# Nanobody swaps against a cotton S-protein homolog

Target, an S-protein homolog from Gossypium: MNASPINWLLSLMHLFVASEAILPRHKVDVLIYNYLQNGTDLTVHCKSKDDDLGVHLLAFRNYYEFKFRPNLFGTTLFYCSMQWDGRMHWFDIYTSERDTCTYCLWNVKPEGPCLVEYKKVTCYSWNTDA

Starting nanobody: QVQLVESGGGLVQAGGSLRLSCTASGYISNIHVMAWYRQAPGKERELVAAITSRGRPGYADSVKGRFTISRDNTKNTVSLQMDSLKPEDTAVYYCNAEIRLVGRPELYDFWGQGTQVTVSS

Predicted starting complex, target first:
């Protein structure tokens, strides 16, 4: 049961600006598009600490979409394998430390994934461990 | 092989302080998150505090303002400074780390064996 009505309201108002621990977490939408080349299928497999999102086969310019709420501890990380032509690549598709997008659109190119935002594209290299 | 070794547990009076330490050793490429969990008798294990590789901490509501998590990436060590301890903080405290091994891209969870913290009134 909540605190007294006034105490509850003041807590929400004062902490509305200051703390994410009291407010609902923002929902994040991740889209992963196959931008390799025509005729090349992309196999995507994304995981987090607690989730295995399964294997998805994407034809050129098709996409896979998943949604989540970042954890309250700021430690959310999803990493994906990206496989085509017999070669596997890895990338951290979302991390709470790096990403501020709530709609995170990724174009996967051979050189690496590119995050597409309003009038800005940021491209990353593949994780080197794979 | 990765090993997480905890230290610093013990018996302390209410209002007192303890500092837990945990060091990860082994064939480690990097450590994403280091964390402390605790489990009291008859209760489920709960996350107490976590800290990212860039030093961003997070805390359970029950310990905010009393506990401070810190991390030394050069030693792969996480510490939990526990101040203003209460009897309800009595639990086994477990170190946890999300680790990438050398040559592997996946994250794996590793756990310490646990260290007992007992807070008497």
């Amino acid at each position: 049961m909540n605190a007294s009505p006034i105490n509850w309201l003041l807590s929400l108002m004062h902490l509305f600006v200051a703390s994410e621990a009291i407010l609902p977490r923002h929902k994040v939408d991740v889209l992963i598009y196959n931008y390799l080349q025509n005729g090349t299928d992309l196999t995507v497999h994304c995981k987090s600490k607690d989730d295995d999102l399964g294997v998805h086969l994407l034809a050129f310019r098709n996409y896979y979409e998943f949604k989540f709420r970042p954890n309250l501890f700021g430690t959310t990380l999803f990493y994906c394998s990206m496989q085509w032509d017999g070669r596997m690549h890895w990338f951290d598709i979302y991390t709470s430390e790096r990403d501020t997008c709530t709609y995170c659109l990724w174009n996967v190119k051979p050189e690496g994934p590119c995050l597409v935002e309003y009038k800005k594209v940021t491209c990353y290299s593949w994780n080197t461990d794979a | 092989q990765v090993q997480l070794v905890e230290s610093g547990g013990g018996l302390v009076q209410a209002g007192g302080s303890l500092r837990l330490s945990c060091t990860a050793s082994g064939y480690i490429s990097n450590i994403h998150v280091m964390a402390w969990y605790r489990q009291a008798p008859g209760k489920e294990r709960e996350l107490v505090a976590a800290i990212t590789s860039r030093g961003r901490p997070g805390y359970a509501d029950s310990v905010k303002g009393r506990f401070t998590i810190s991390r030394d990436n050069t030693k792969n060590t996480v510490s939990l400074q526990m101040d203003s301890l209460k009897p309800e903080d009595t639990a086994v405290y477990y170190c946890n780390a999300e680790i990438r091994l050398v040559g592997r891209p996946e994250l794996y969870d590793f756990w310490g064996q646990g260290t007992q913290v007992t807070v008497s009134s």

The site combined target strand residues, including K47, L77, Y79, W90 and D92, with loop residues such as K49, F73, T75 and E97. Numbering is sequential along each chain, with no antibody scheme. All structures and effects on binding were computed, and none was measured. Each mutant was made from, and compared with, the best design so far.

## E98→Y + P105→G

In the binder's CDR3, E98 formed a salt bridge with target K49, and P105 rested on target W90. Predicted affinity rose sharply, and both swaps were kept. Y98 lay against K49 and hydrogen-bonded to its backbone, while binder E106 gained a salt bridge to target K47. The ring may suit lysine's long hydrocarbon stem, and glycine may have let the loop adjust.

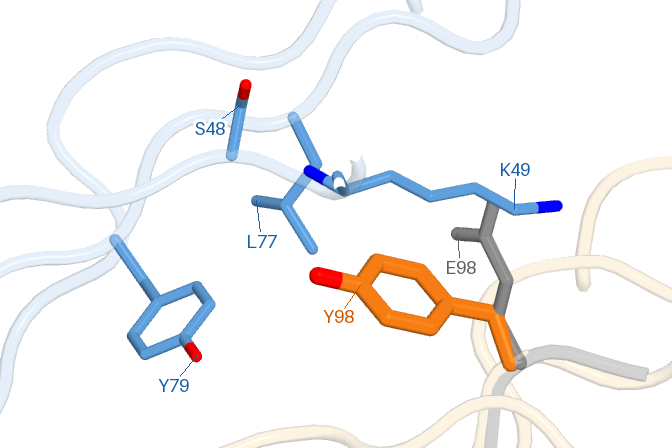
E98→Y near target K49, L77 and Y79, with the old side chain gray, the new one orange and target residues blue. Only one of the repeated predictions is pictured each time, with dashes for its possible hydrogen bonds; a bond that most other predictions lack is treated as absent in the text.

## Y98→L + G105→E + E106→Y + D109→L

Binder Y98 and D109 held target K49, E106 paired with target K47, and G105 grazed target Y79 and W90. This mutant was a far poorer predicted binder and had no reliable pose. Removing the acidic partners of both lysines was a plausible cause.

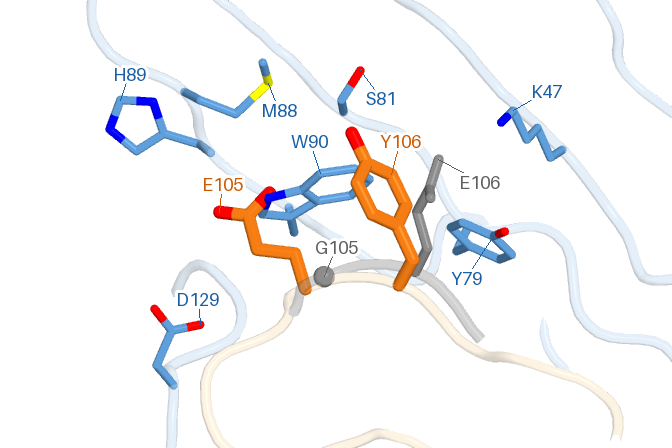
E106→Y and G105→E, overlaid on the earlier pose, near target K47, Y79 and W90.

## T52→N + G105→T

CDR2's T52 hydrogen-bonded to target E97, while G105 made only glancing contact. The pair ranked far lower. T105 gained a hydrogen bond to target W90, but N52 and the backbone of binder R54 no longer bonded to E97. Threonine's hydroxyl may reach that acid better than an amide does.

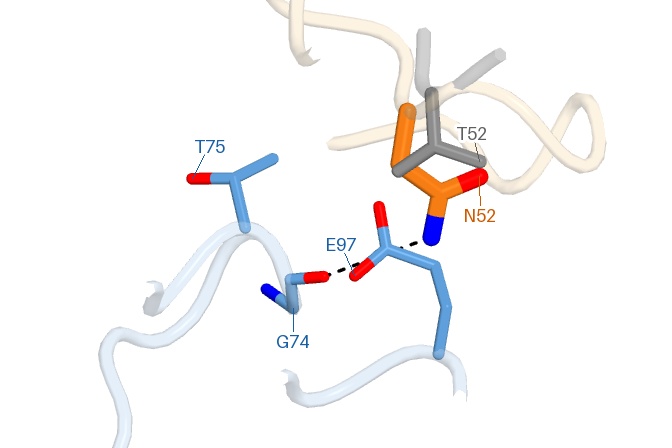
T52→N beside target G74, T75 and E97.

## R56→Y + D109→W

CDR2's R56 brushed target E97, and D109 formed a salt bridge with target K49. These swaps were predicted to diminish binding greatly. Both rings packed against those same partners, but the salt bridge vanished, as did hydrogen bonds from binder R54 and N96. Packing apparently could not replace the polar contacts.

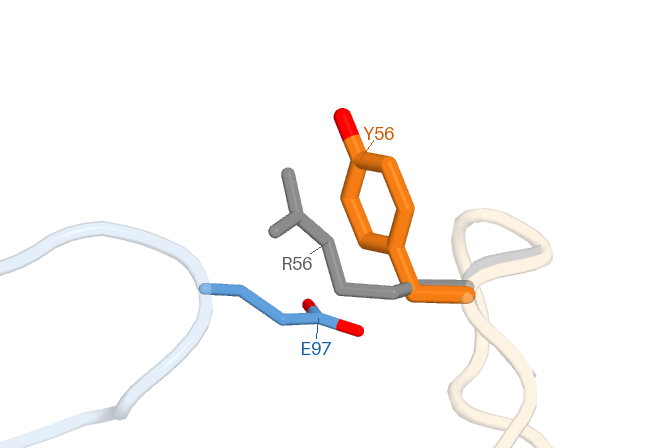
R56→Y beside target E97.

## H32→L + N96→Y

CDR1's H32 touched target L77 and hydrogen-bonded to the backbone of target T75; binder N96 bonded to target K49. Predicted affinity fell steeply. Both replacements packed without hydrogen bonds, and binder R54 lost its bond to target E97. Tyrosine may have crowded the groups around K49.

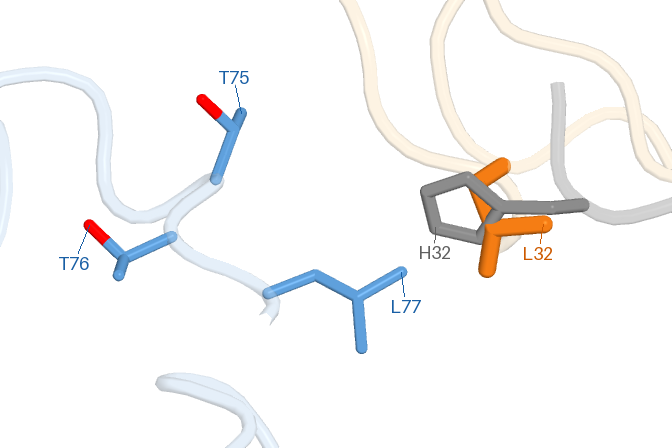
H32→L beside target T75, T76 and L77.

## Y59→V + Y98→S

CDR2's Y59 skimmed target F73, whereas Y98 leaned on target K49. The mutant ranked lower. V59 remained peripheral, and S98 hardly reached K49, so losing the ring and hydrogen bond at 98 was the likelier cause.

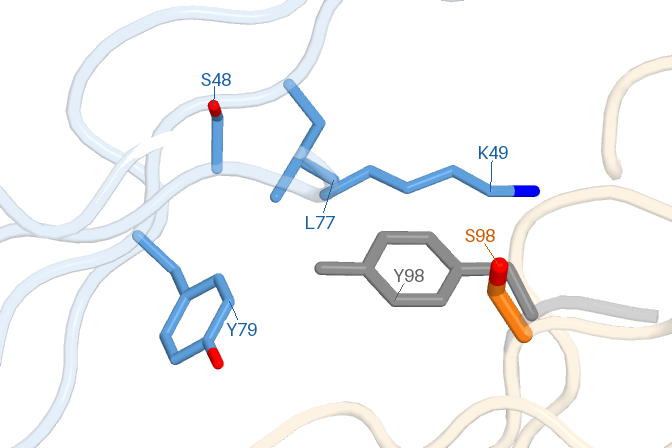
Y98→S near target K49, L77 and Y79.

## N30→S + R54→G + R56→K + I99→G

Binder N30 and I99 had no lasting target contact. R54 packed on target E97 and bonded to it through the backbone, and R56 grazed it. The result was a better predicted binder, and all four swaps were carried forward. G54 kept the backbone bond, so arginine's side chain seemed dispensable there. No new contact explained the gain.

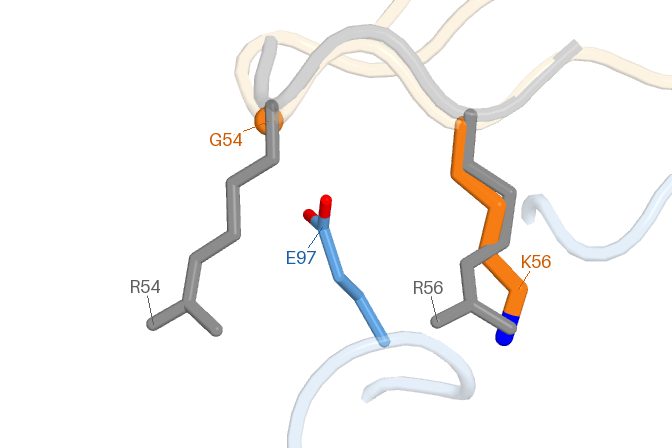
R54→G and R56→K beside target E97.

## T52→Y + G103→T + L107→F + D109→N

Binder T52 bonded to target E97, G103 skirted target D129 and A130, L107 covered target L77 and Y79, and D109 paired with target K49. The combination was expected to hurt badly. F107 preserved leucine's contacts and T103 made no steady ones. Y52 lost the hydrogen bond and neutral N109 the salt bridge, making them the likelier causes.

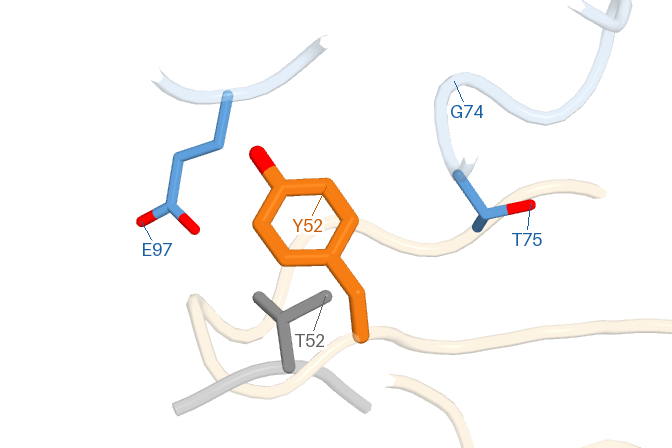
T52→Y beside target G74, T75 and E97.

## H32→Q + R104→S

Binder H32 contacted target T75 and L77, while CDR3's R104 scarcely met target A130. The swaps were predicted to boost binding, and both were retained. Q32 stayed on L77 without the bond to T75, and S104 remained marginal. Binder K56 now packed on target E97, and binder E106 traded packing on target Y79 for a hydrogen bond, so the benefit may have been indirect.

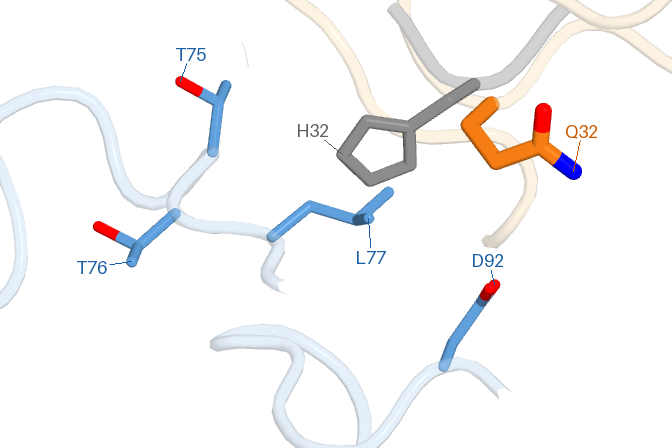
H32→Q near target T75, L77 and D92.

## S30→D + L107→F

CDR1's S30 lay at the fringe, by target D129. L107 packed against target L77 and Y79, with a backbone hydrogen bond to the latter. Predicted affinity fell. D30 sat near target D92, where like charges could repel, and F107 lacked the backbone bond. Either could have mattered.

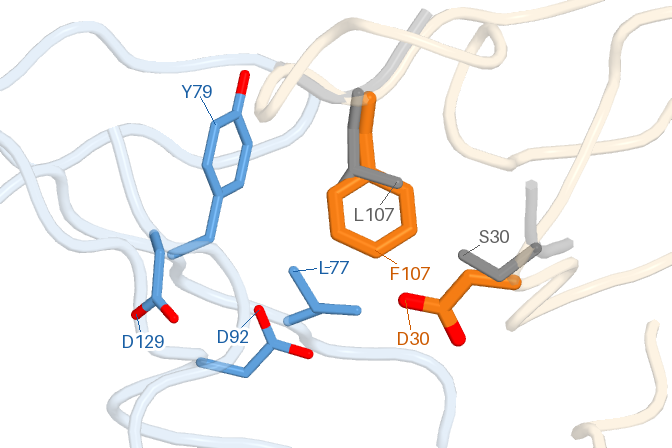
L107→F and S30→D near target L77, Y79, D92 and D129.

## A50→N + Y98→R

CDR2's A50 lightly touched target T75, and Y98 held target K49. This mutant ranked much lower. N50 packed on target F73 and T75, but R98 put a positive charge beside K49, probably repelling it. Binder L107 also lost its backbone bond to target Y79.

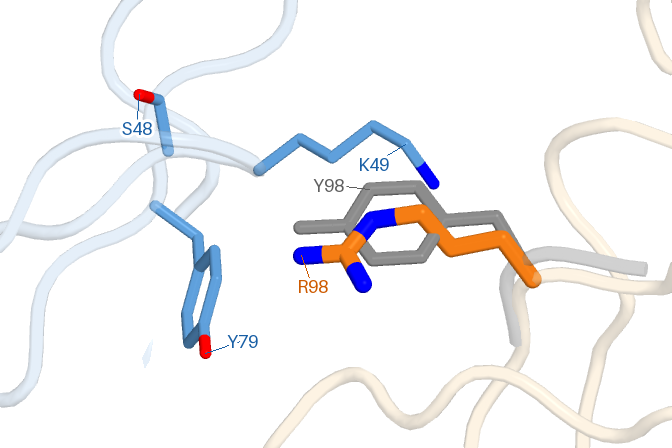
Y98→R near target S48, K49 and Y79.

## G58→K + Y98→E + S104→R + E106→G

Binder G58 and S104 grazed target F73 and D129, respectively. Y98 engaged target K49, and E106 contacted target K47, Y79 and W90. Predicted binding weakened greatly, with no dependable pose. Positions 98 and 104 had merely reverted, but losing Y98 and E106 together may have unseated CDR3.

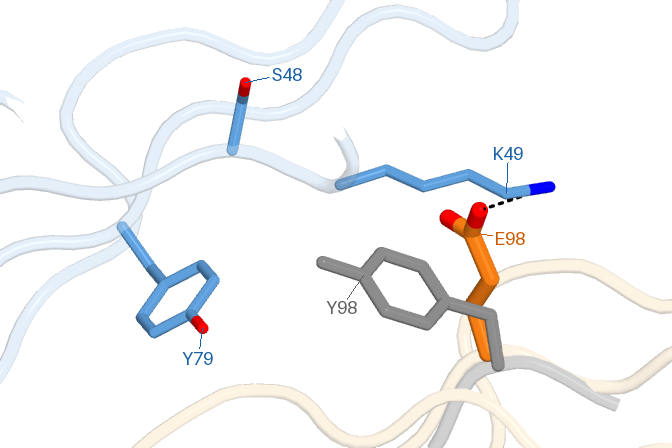
Y98→E near target S48, K49 and Y79.

## S29→R + G58→L

CDR1's S29 and CDR2's G58 only brushed target D129 and F73, respectively. The larger side chains gave a much poorer predicted binder. R29 gained a salt bridge to D129 and L58 packed on F73, yet binder Y37, K56 and A60 lost contacts with target K49, E97 and F73. Bulk at the edges may have displaced the binder.

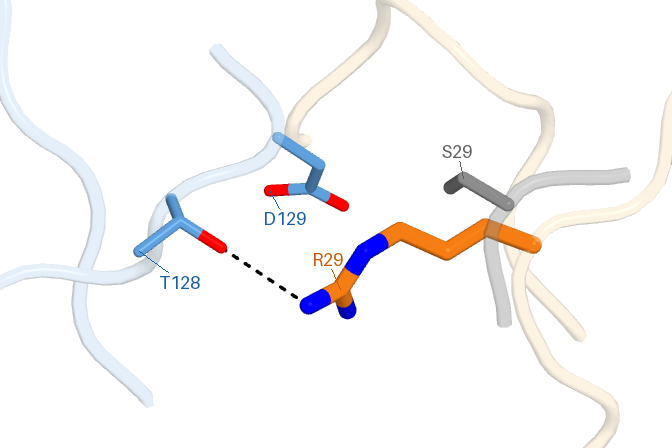
S29→R beside target T128 and D129.

## E106→S + L107→P

Binder E106 and L107 together spanned target K47, L77, Y79 and W90. The mutant ranked far lower, and its pose was uncertain. Serine cannot form the salt bridge, and proline lacks a backbone NH, which may have disrupted the bond to Y79.

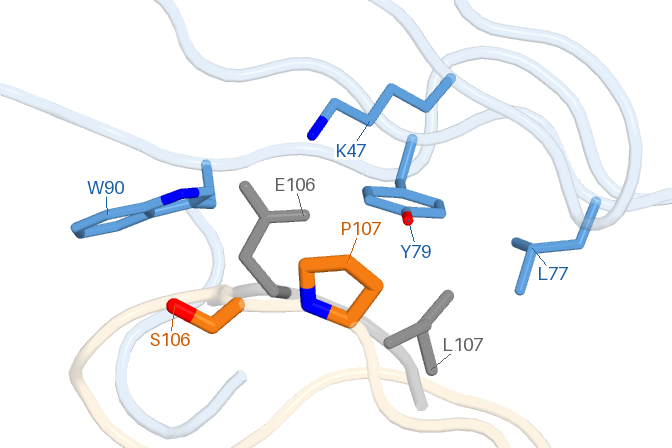
L107→P and E106→S near target K47, L77, Y79 and W90.

## G58→V + Y59→R + E106→Q + L107→F

Binder G58 and Y59 bordered target F73, E106 paired with target K47, and L107 sat on target L77 and Y79. Predicted affinity dropped sharply. The pose shifted, and V58, R59 and binder A60 left F73. F107 kept its contacts, but Q106 offered K47 only a hydrogen bond. The lost charge or the CDR2 changes could have been responsible.

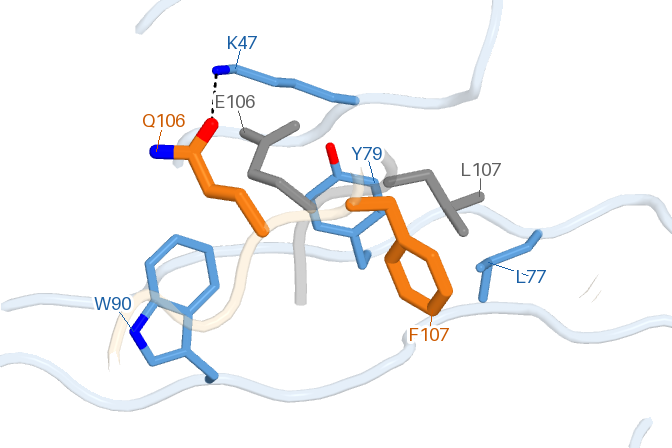
E106→Q and L107→F near target K47, L77, Y79 and W90, with the old binder overlaid on the new pose.

## What this target wants

The best design carried N30→S + H32→Q + R54→G + R56→K + E98→Y + I99→G + R104→S + P105→G. It was a far better predicted binder than the start, with a confidently modelled interface.

Final sequence: QVQLVESGGGLVQAGGSLRLSCTASGYISSIQVMAWYRQAPGKERELVAAITSGGKPGYADSVKGRFTISRDNTKNTVSLQMDSLKPEDTAVYYCNAYGRLVGSGELYDFWGQGTQVTVSS

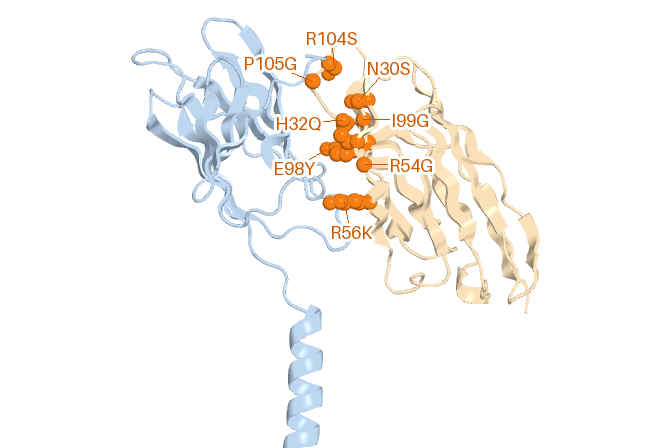
The final complex, with the target pale blue, the binder pale orange and changed side chains as orange spheres.

The predictions favored charge pairing from CDR3: E106 with target K47, D109 with target K49, and R100, which was never varied, with target D92. They also favored tyrosine at binder 98 against K49, leucine at 107 over target L77 and Y79, and threonine at 52 bonding to target E97. Glycine sufficed at binder 54, where the backbone made the bond. Binder Q32, V33, L47 and A60 packed along target L77, T75 and F73, while Y37 hydrogen-bonded to K49.

The predictions disfavored mutants that removed the acids at binder 106 or 109, enlarged G58, or put like charges near target K49 or D92. Added contacts often failed to offset lost polar ones. Because every mutant combined swaps, these preferences for individual positions remain inferences.